# Fitting a minibinder around an arginine on a bacterial hydrolase

An arginine stands on a helix of bacterial L-2-amino-thiazoline-4-carboxylic acid hydrolase, offering a positive charge, a long aliphatic stem and a backbone open to hydrogen bonds. Here a 64-residue minibinder is modelled against the surface around it.

The target sequence: MSQKEIADFMEKSQINEPATPEEFREAVLGAYKDRTRQIYFIWRKLKELYPEVDANRVIREGSWDFGYYQGLQIAKKYGAENVGPKEALLGQTSRGGLQVFQQEITELDDDKAVKIFHHCPHVEALQELGLAPEEIKMFCRDMLGHCDYAICAAFPNVDIDFPTTIADGEGKGCAMTITRKKEK

The starting binder: MTLQEYFETLVEEEIRYLKAVLKAGALTKEFMDDFLYGPGSFGYGAIDVDDIDLDELAEMLEAQ

This is the structural model for those sequences.
């Protein structure tokens, strides 16, 4: 991000008046993209300064710890044993995330919940930084995406998977799929 | 903020989402607390969750 781009972001973030829906969406989108850019440059610096360190693993495990922290907050509020697929999916859905990932619920039941993301600010930011499609897929599936798996790791009664992601490049969206674990 | 004022801040994506939540029987005070104040809300269009009459909100959603 250039110095001008940084200054423009900071100016837009100084909100002294009610935001319109569009202004809200743009601010949230910018924040998600900035988080991705910061992670990318830290990852680059790890590789540059400490080539003996597995930078991919650092980002992957950091993403996991971040997601697990979030999952524990949800579990603390509801009780981990009470979190099924509906609760896990809804507990991860925010007003900003709903808009900037363009999320659509396609299933929402006791045994299964599915939410499709039609847009990903993380992928968009990596594309703008000039990463190749395969590098974006690695960044998302092998590193950042572990966050979502880690959120559900705090809930003993559900599994999560992404049969497709936007980073796959197949135009099928990110299919967040949460299922109830089989019981005896 | 009144419930009517809050409802007027919702965009179509949010209305469809809340209708899906309502249909699934999940439109609760706990759900609204997370939706209003969870990460990514940034306080935009926030109403005190204690000021929400869920039956009234459901009626507004169904009228859409």
């Amino acid at each position: 991000m250039s110095q001008k781009e940084i200054a423009d972001f900071m100016e837009k973030s100084q909100i002294n008046e009610p935001a319109t829906p569009e202004e809200f969406r743009e601010a949230v989108l910018g924040a998600y993209k900035d988080r991705t850019r910061q992670i990318y440059f830290i990852w680059r610096k790890l590789k540059e300064l400490y080539p003996e360190v597995d930078a991919n693993r650092v980002i992957r495990e950091g993403s996991w710890d971040f997601g697990y922290y979030q999952g524990l907050q949800i579990a603390k509020k509801y009780g981990a044993e009470n979190v099924g697929p509906k609760e896990a999916l809804l507990g991860q859905t925010s007003r900003g995330g709903l808009q900037v990932f363009q999320q659509e619920i396609t299933e929402l039941d006791d045994d299964k919940a599915v939410k499709i993301f039609h847009h990903c600010p993380h992928v968009e930011a990596l594309q703008e930084l000039g990463l190749a499609p395969e590098e974006i897929k690695m960044f998302c599936r092998d590193m950042l995406g572990h966050c979502d798996y880690a959120i559900c790791a705090a809930f003993p009664n559900v599994d999560i998977d992404f049969p497709t992601t936007i980073a796959d490049g197949e135009g099928k969206g990110c299919a967040m799929t949460i299922t109830r674990k089989k019981e005896k | 903020m009144t419930l009517q004022e809050y409802f007027e801040t919702l965009v179509e994506e949010e209305i469809r989402y809340l209708k899906a939540v309502l249909k699934a029987g999940a439109l609760t005070k706990e759900f609204m607390d997370d939706f209003l104040y969870g990460p990514g809300s940034f306080g935009y269009g926030a109403i005190d969750v204690d000021d929400i009459d869920l039956d009234e909100l459901a009626e507004m959603l169904e009228a859409q």

The arginine is the target's Arg95, which the starting binder approaches with Thr9, Glu14, Phe35 and Tyr44. Any residue numbered above 64 belongs to the target. Each variant is compared with its parent, the best design up to that point. All structures are predicted, and every verdict on binding is computed from their interfaces rather than measured.

## 1. What does E30D do to the third helix?

Binder Glu30 rests against the target's Tyr78. With the shorter acid, the modelled interface improves, and E30D is carried forward. Asp30 keeps that contact, while binder Tyr17 gains hydrogen bonds to Thr93 and Lys115, perhaps through a small shift in seating.

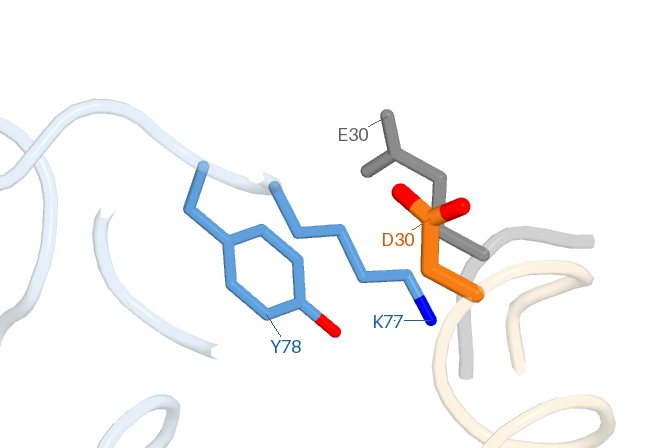
E30D beside Lys77 and Tyr78, with the old side chain gray, the new one orange and target residues blue. Only one of the repeated predictions is pictured each time, with dashes for its possible hydrogen bonds; the text counts only contacts that most of the models share.

## 2. How does E13I fare?

Glu13, on the binder's second helix, only grazes target Arg25, Leu98, Gln99 and Gln102. Isoleucine ranks about the same, so the parent stays. Ile13 meets Gln102 and Gln103, but binder Tyr17 loses its hydrogen bonds, which may cancel any benefit.

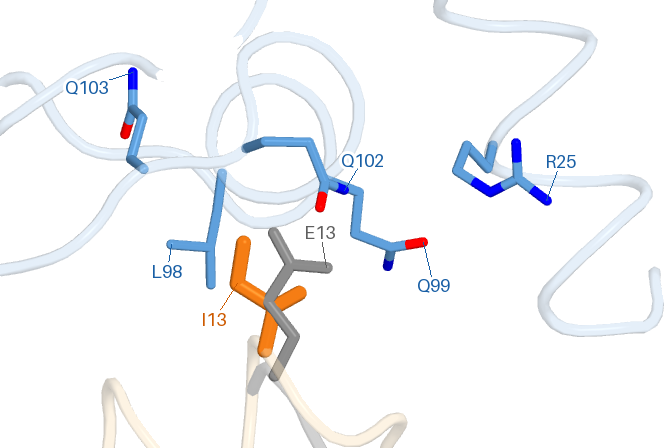
E13I with target Arg25, Leu98, Gln99, Gln102 and Gln103.

## 3. What comes of combining E13Y, F31V and F35W?

Binder Glu13 is scarcely engaged, while on the third helix Phe31 touches Leu90 and Thr93, and Phe35 lies along Thr93, Ser94 and Arg95. The result is a large predicted gain, and all three replacements join the parent.

Tyr13 covers Leu98 and Gln99, Val31 retains Leu90, and Trp35 reaches Leu98 while keeping a backbone hydrogen bond with Arg95. Better burial of Leu98 could be the reason, though no single replacement can take the credit.

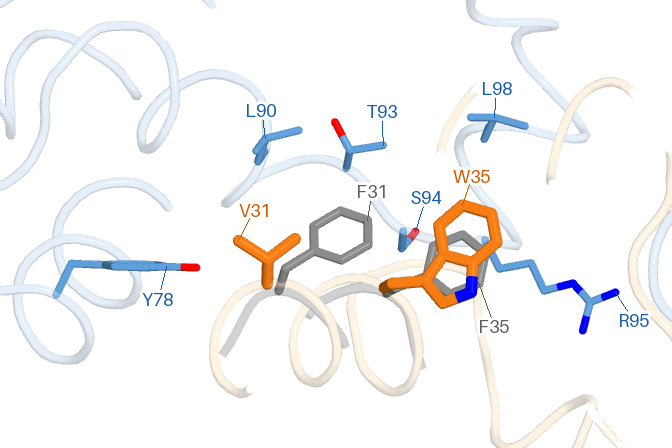
F35W and F31V with target Leu90, Thr93, Ser94, Arg95 and Leu98.

## 4. What happens when Y17F removes a hydroxyl?

Tyr17, on the binder's second helix, sits among Leu90, Thr93, Leu98 and Ile105. The variant is predicted to bind far worse. Phenylalanine touches the same residues, so its contacts do not explain the loss. The hydroxyl may suit this partly polar spot, although it shows no hydrogen bond to the target in this parent.

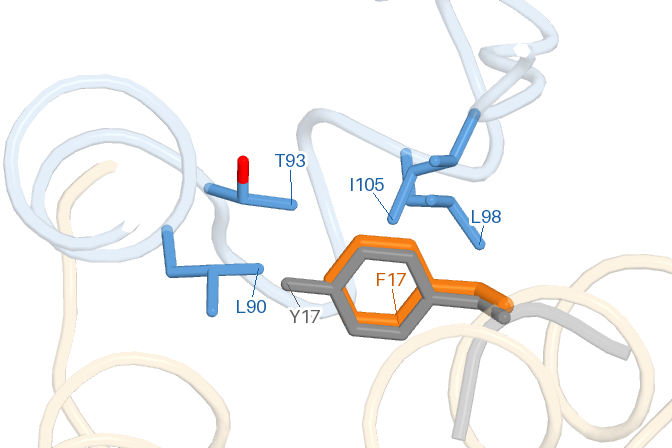
Y17F amid target Leu90, Thr93, Leu98 and Ile105.

## 5. How does the loop respond to A26L?

Binder Ala26, between the second and third helices, just brushes Leu90. The modelled interface deteriorates sharply. Leu26 reaches Lys86, Leu90 and Leu108, but binder Val21 loses Leu90, suggesting that the added bulk displaces existing packing.

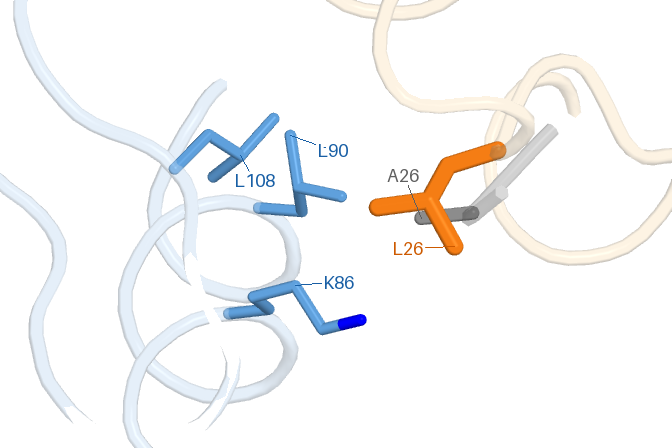
A26L near target Lys86, Leu90 and Leu108.

## 6. What happens when Y6F removes a hydroxyl?

Tyr6, on the binder's first helix, makes only glancing contact with Arg95. This replacement is predicted to be advantageous and is kept. Phe6 is just as peripheral, so the effect is probably indirect: binder Trp35 now touches Thr93, and binder Tyr44 settles against target Ala19.

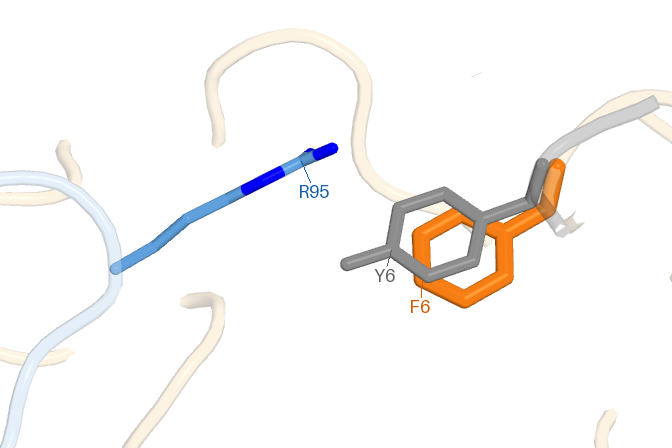
Y6F and the target's Arg95.

## 7. Where do A20Y, A24Y and W35R lead?

On the binder's second helix, Ala20 touches Ile105, and Ala24 meets Leu108 and hydrogen-bonds through its backbone to Lys86. Binder Trp35 spans Thr93 to Arg95 and Leu98. The trio ranks far worse, and the binder cannot be placed reliably. Crowding at the alanines or a positive charge beside Arg95 might be responsible.

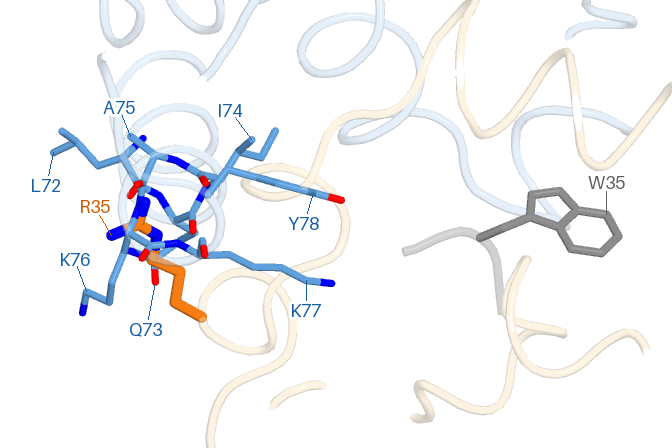
W35R laid onto the parent's pose, with target residues Leu72 through Tyr78.

## 8. What does W35T change?

The binder's Trp35 lies against Thr93, Ser94, Arg95 and Leu98. Threonine is predicted to be tolerated, ranking level with the parent, which stays. Thr35 gives up that packing but retains the backbone hydrogen bond with Arg95. That bond may matter more than the ring, or new contacts from binder Val11 and Tyr13 may compensate.

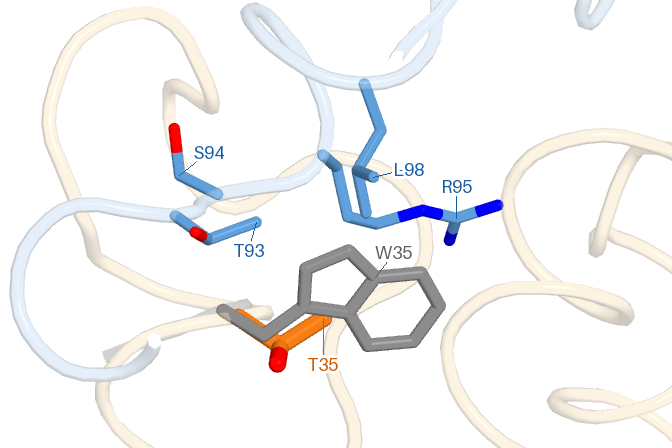
W35T beside target Thr93, Ser94, Arg95 and Leu98.

## 9. How do A24K, A26S and Y44W fare together?

Binder Ala24 contacts Lys86 and Leu108, and Ala26 skims Leu90. Tyr44, in a binder loop, touches target Ala19, Pro21 and Phe24 and hydrogen-bonds to the backbone of target Ala19 and Thr20. A predicted loss follows. Lys24 gains a salt bridge with Asp109, but Trp44 lacks the tyrosine's hydrogen bonds, a plausible cost that this combination cannot isolate.

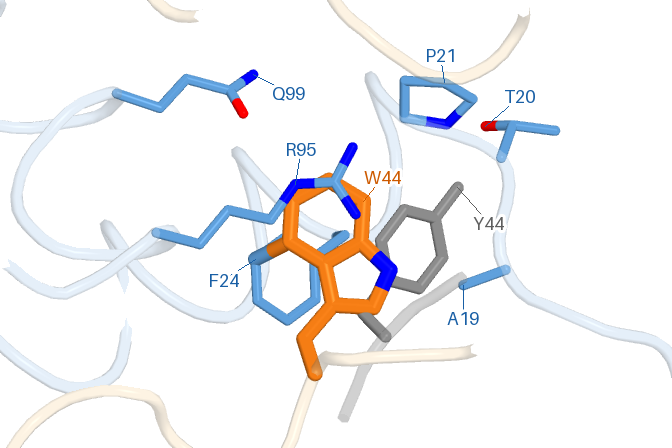
Y44W with target Ala19, Thr20, Pro21, Phe24 and Arg95.

## 10. What does the added methyl of G40A do?

Gly40, in the same binder loop, pairs backbone to backbone with Gly96. The ranking is essentially unchanged, and the parent keeps glycine. Ala40 preserves the hydrogen bond and touches target Tyr32 and Gly96, so there appears to be room for a methyl but little reward.

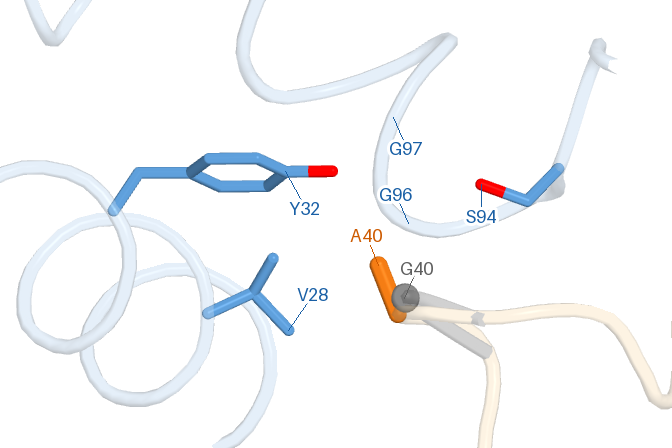
G40A near target Val28, Tyr32, Ser94, Gly96 and Gly97.

## 11. How is W35D received?

Binder Trp35 covers Leu98 and the stretch from Thr93 to Arg95. Aspartate is predicted to be severely damaging, leaving no dependable binding arrangement. Since small, neutral threonine is accepted, the likely problem is the cost of partly burying a charge, even near an arginine.

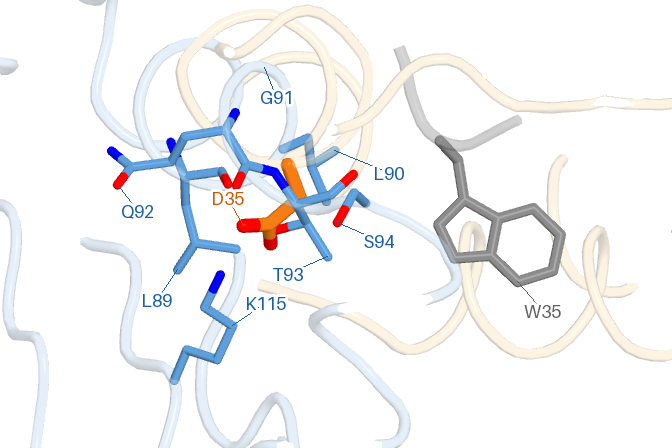
W35D overlaid on the parent's pose, with target Leu89 through Ser94 and Lys115.

## 12. What follows from A26W?

Binder Ala26 sits at the fringe of Leu90. Tryptophan ranks far worse. It contacts Glu87 and Leu90, but binder Val21 again loses Leu90, and binder Ala24 loses its bond to Lys86. As with leucine, a large side chain seems to unsettle its neighbours.

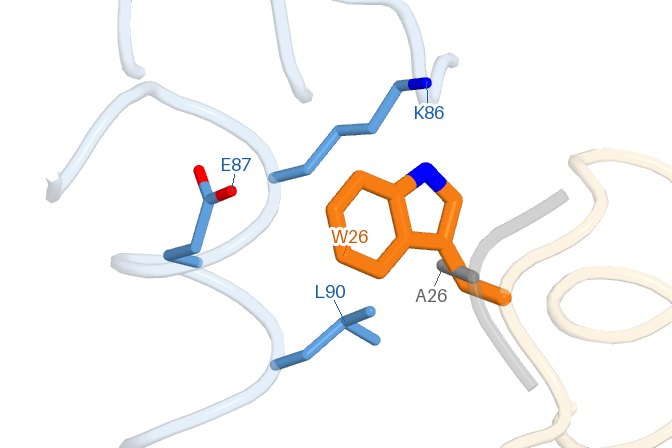
A26W beside target Lys86, Glu87 and Leu90.

## 13. What do G40L, Y44F and G45Q do to the loop?

In the parent, Gly40 bonds to Gly96, Tyr44 bonds to target Ala19 and Thr20, and Gly45 hardly reaches Arg95. The variant is predicted to bind worse. Leu40 trades Gly96 for Gln70 and Ser94, Phe44 touches target Ala19 and Phe24 without hydrogen bonds, and Gln45 finds no lasting partner. The lost bonds may explain this, but blame cannot be divided.

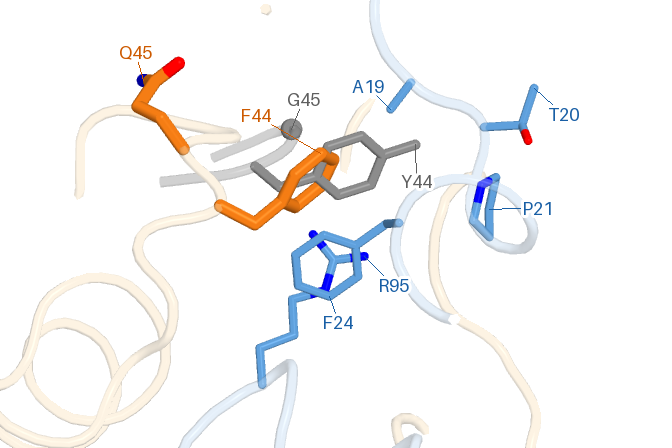
Y44F and G45Q with target Ala19, Thr20, Pro21, Phe24 and Arg95.

## 14. What is the effect of F6Y, D30I and L36D?

Binder Phe6 and Leu36 lightly brush Arg95, while Asp30 lies against Lys77 and Tyr78. The predicted loss is large, and no trustworthy complex emerges. F6Y undoes an earlier gain, and the other replacements remove an acid near Lys77 and put a charge at a hydrophobic position on the third helix. Any of these could contribute.

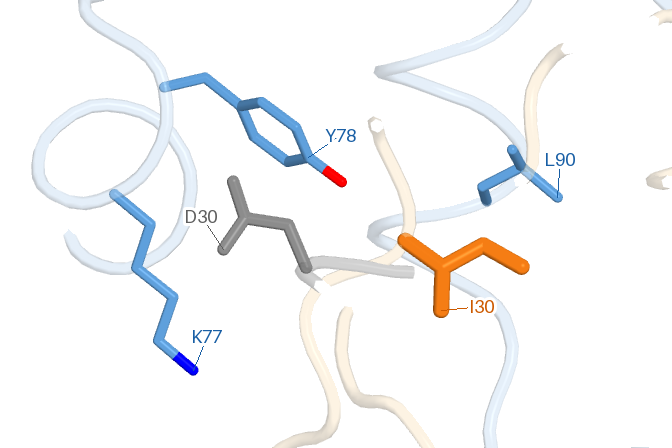
D30I near target Lys77, Tyr78 and Leu90.

## 15. How do A24M, D34Q and Y44W compare with the parent?

Binder Ala24 meets Lys86 and Leu108, Asp34 forms a salt bridge with Lys77 and a hydrogen bond to Tyr78, and Tyr44 occupies the patch around target Pro21. The modelled interface deteriorates greatly.

Met24 keeps only Leu108, Gln34 contacts only Gly91, and Trp44 bonds to target Ala19 but no longer to Thr20. Losing the acid's partners is a reasonable suspect, though untested alone.

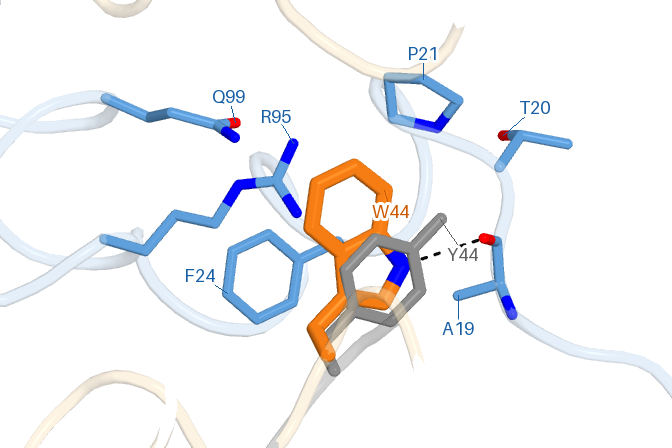
Y44W among target Ala19, Thr20, Pro21, Phe24, Arg95 and Gln99.

## 16. Where does Y17T rank?

Binder Tyr17 bridges Leu90, Thr93, Leu98 and Ile105. Threonine ranks far worse. It retains Leu98 and Ile105 but is apparently too short for the others. Together with Y17F, this suggests that the site favors a ring and a hydroxyl at its tip.

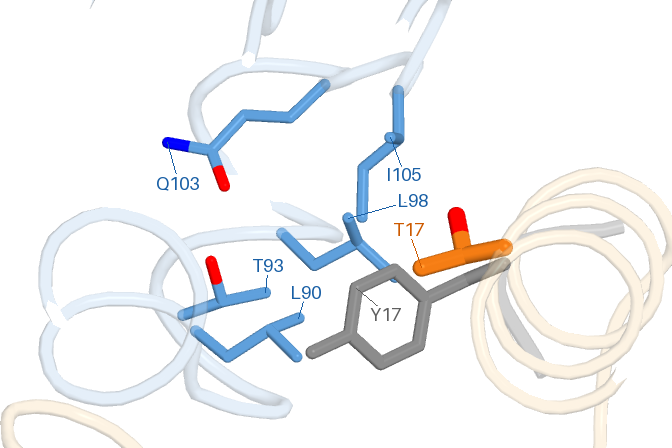
Y17T with target Leu90, Thr93, Leu98, Gln103 and Ile105.

## 17. What does Y44I bring?

Binder Tyr44 rests on target Ala19, Pro21 and Phe24, with hydrogen bonds to target Ala19, Thr20 and Arg95. Isoleucine brings a predicted loss. Only the Phe24 contact survives, and binder Pro39 and Ser41 lose their hydrogen bonds too. Tyrosine probably helps hold the whole loop in place.

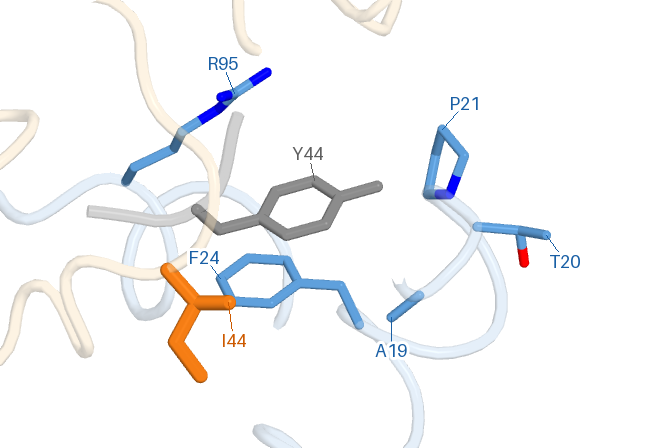
Y44I beside target Ala19, Thr20, Pro21, Phe24 and Arg95.

## What this target wants from a binder

The best design is variant 6, which carries Y6F, E13Y, E30D, F31V and F35W and ranks far better than the start, with a confidently predicted interface.

Its sequence: MTLQEFFETLVEYEIRYLKAVLKAGALTKDVMDDWLYGPGSFGYGAIDVDDIDLDELAEMLEAQ

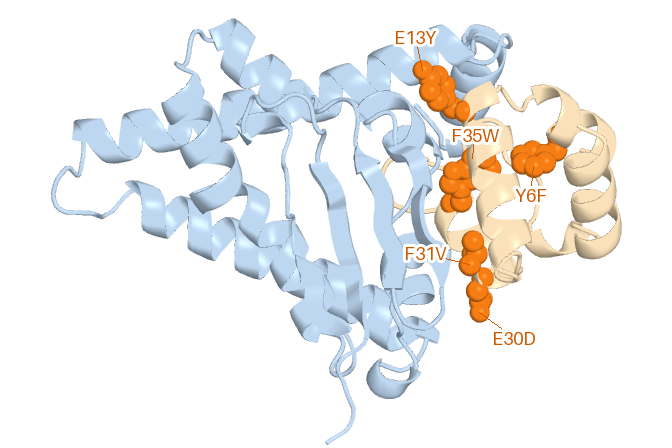
The final complex, with the target pale blue, the binder pale orange and side chains that differ from the start as orange spheres.

The predictions favor a binder that surrounds Arg95, with a salt bridge from Glu14 and hydrogen bonds from Thr9, Ser41 and the backbone at positions 35 and 44. The clearest side-chain preferences are two binder tyrosines: Tyr17 among Leu90, Thr93, Leu98 and Ile105, and Tyr44 against target Pro21, Phe24 and the nearby backbone. Aspartates at binder positions 30, 33 and 34 complement Lys77 and Tyr78, although only position 30 is tested alone.

Elsewhere on the binder, the models prefer phenylalanine to tyrosine at 6, favor Tyr13, Val31 and Trp35 as a set, and accept threonine at 35 or alanine at 40. They argue against charge at 35, bulk at 26 and replacing Tyr17 or Tyr44, and suggest that new contacts are worth little when they displace existing ones.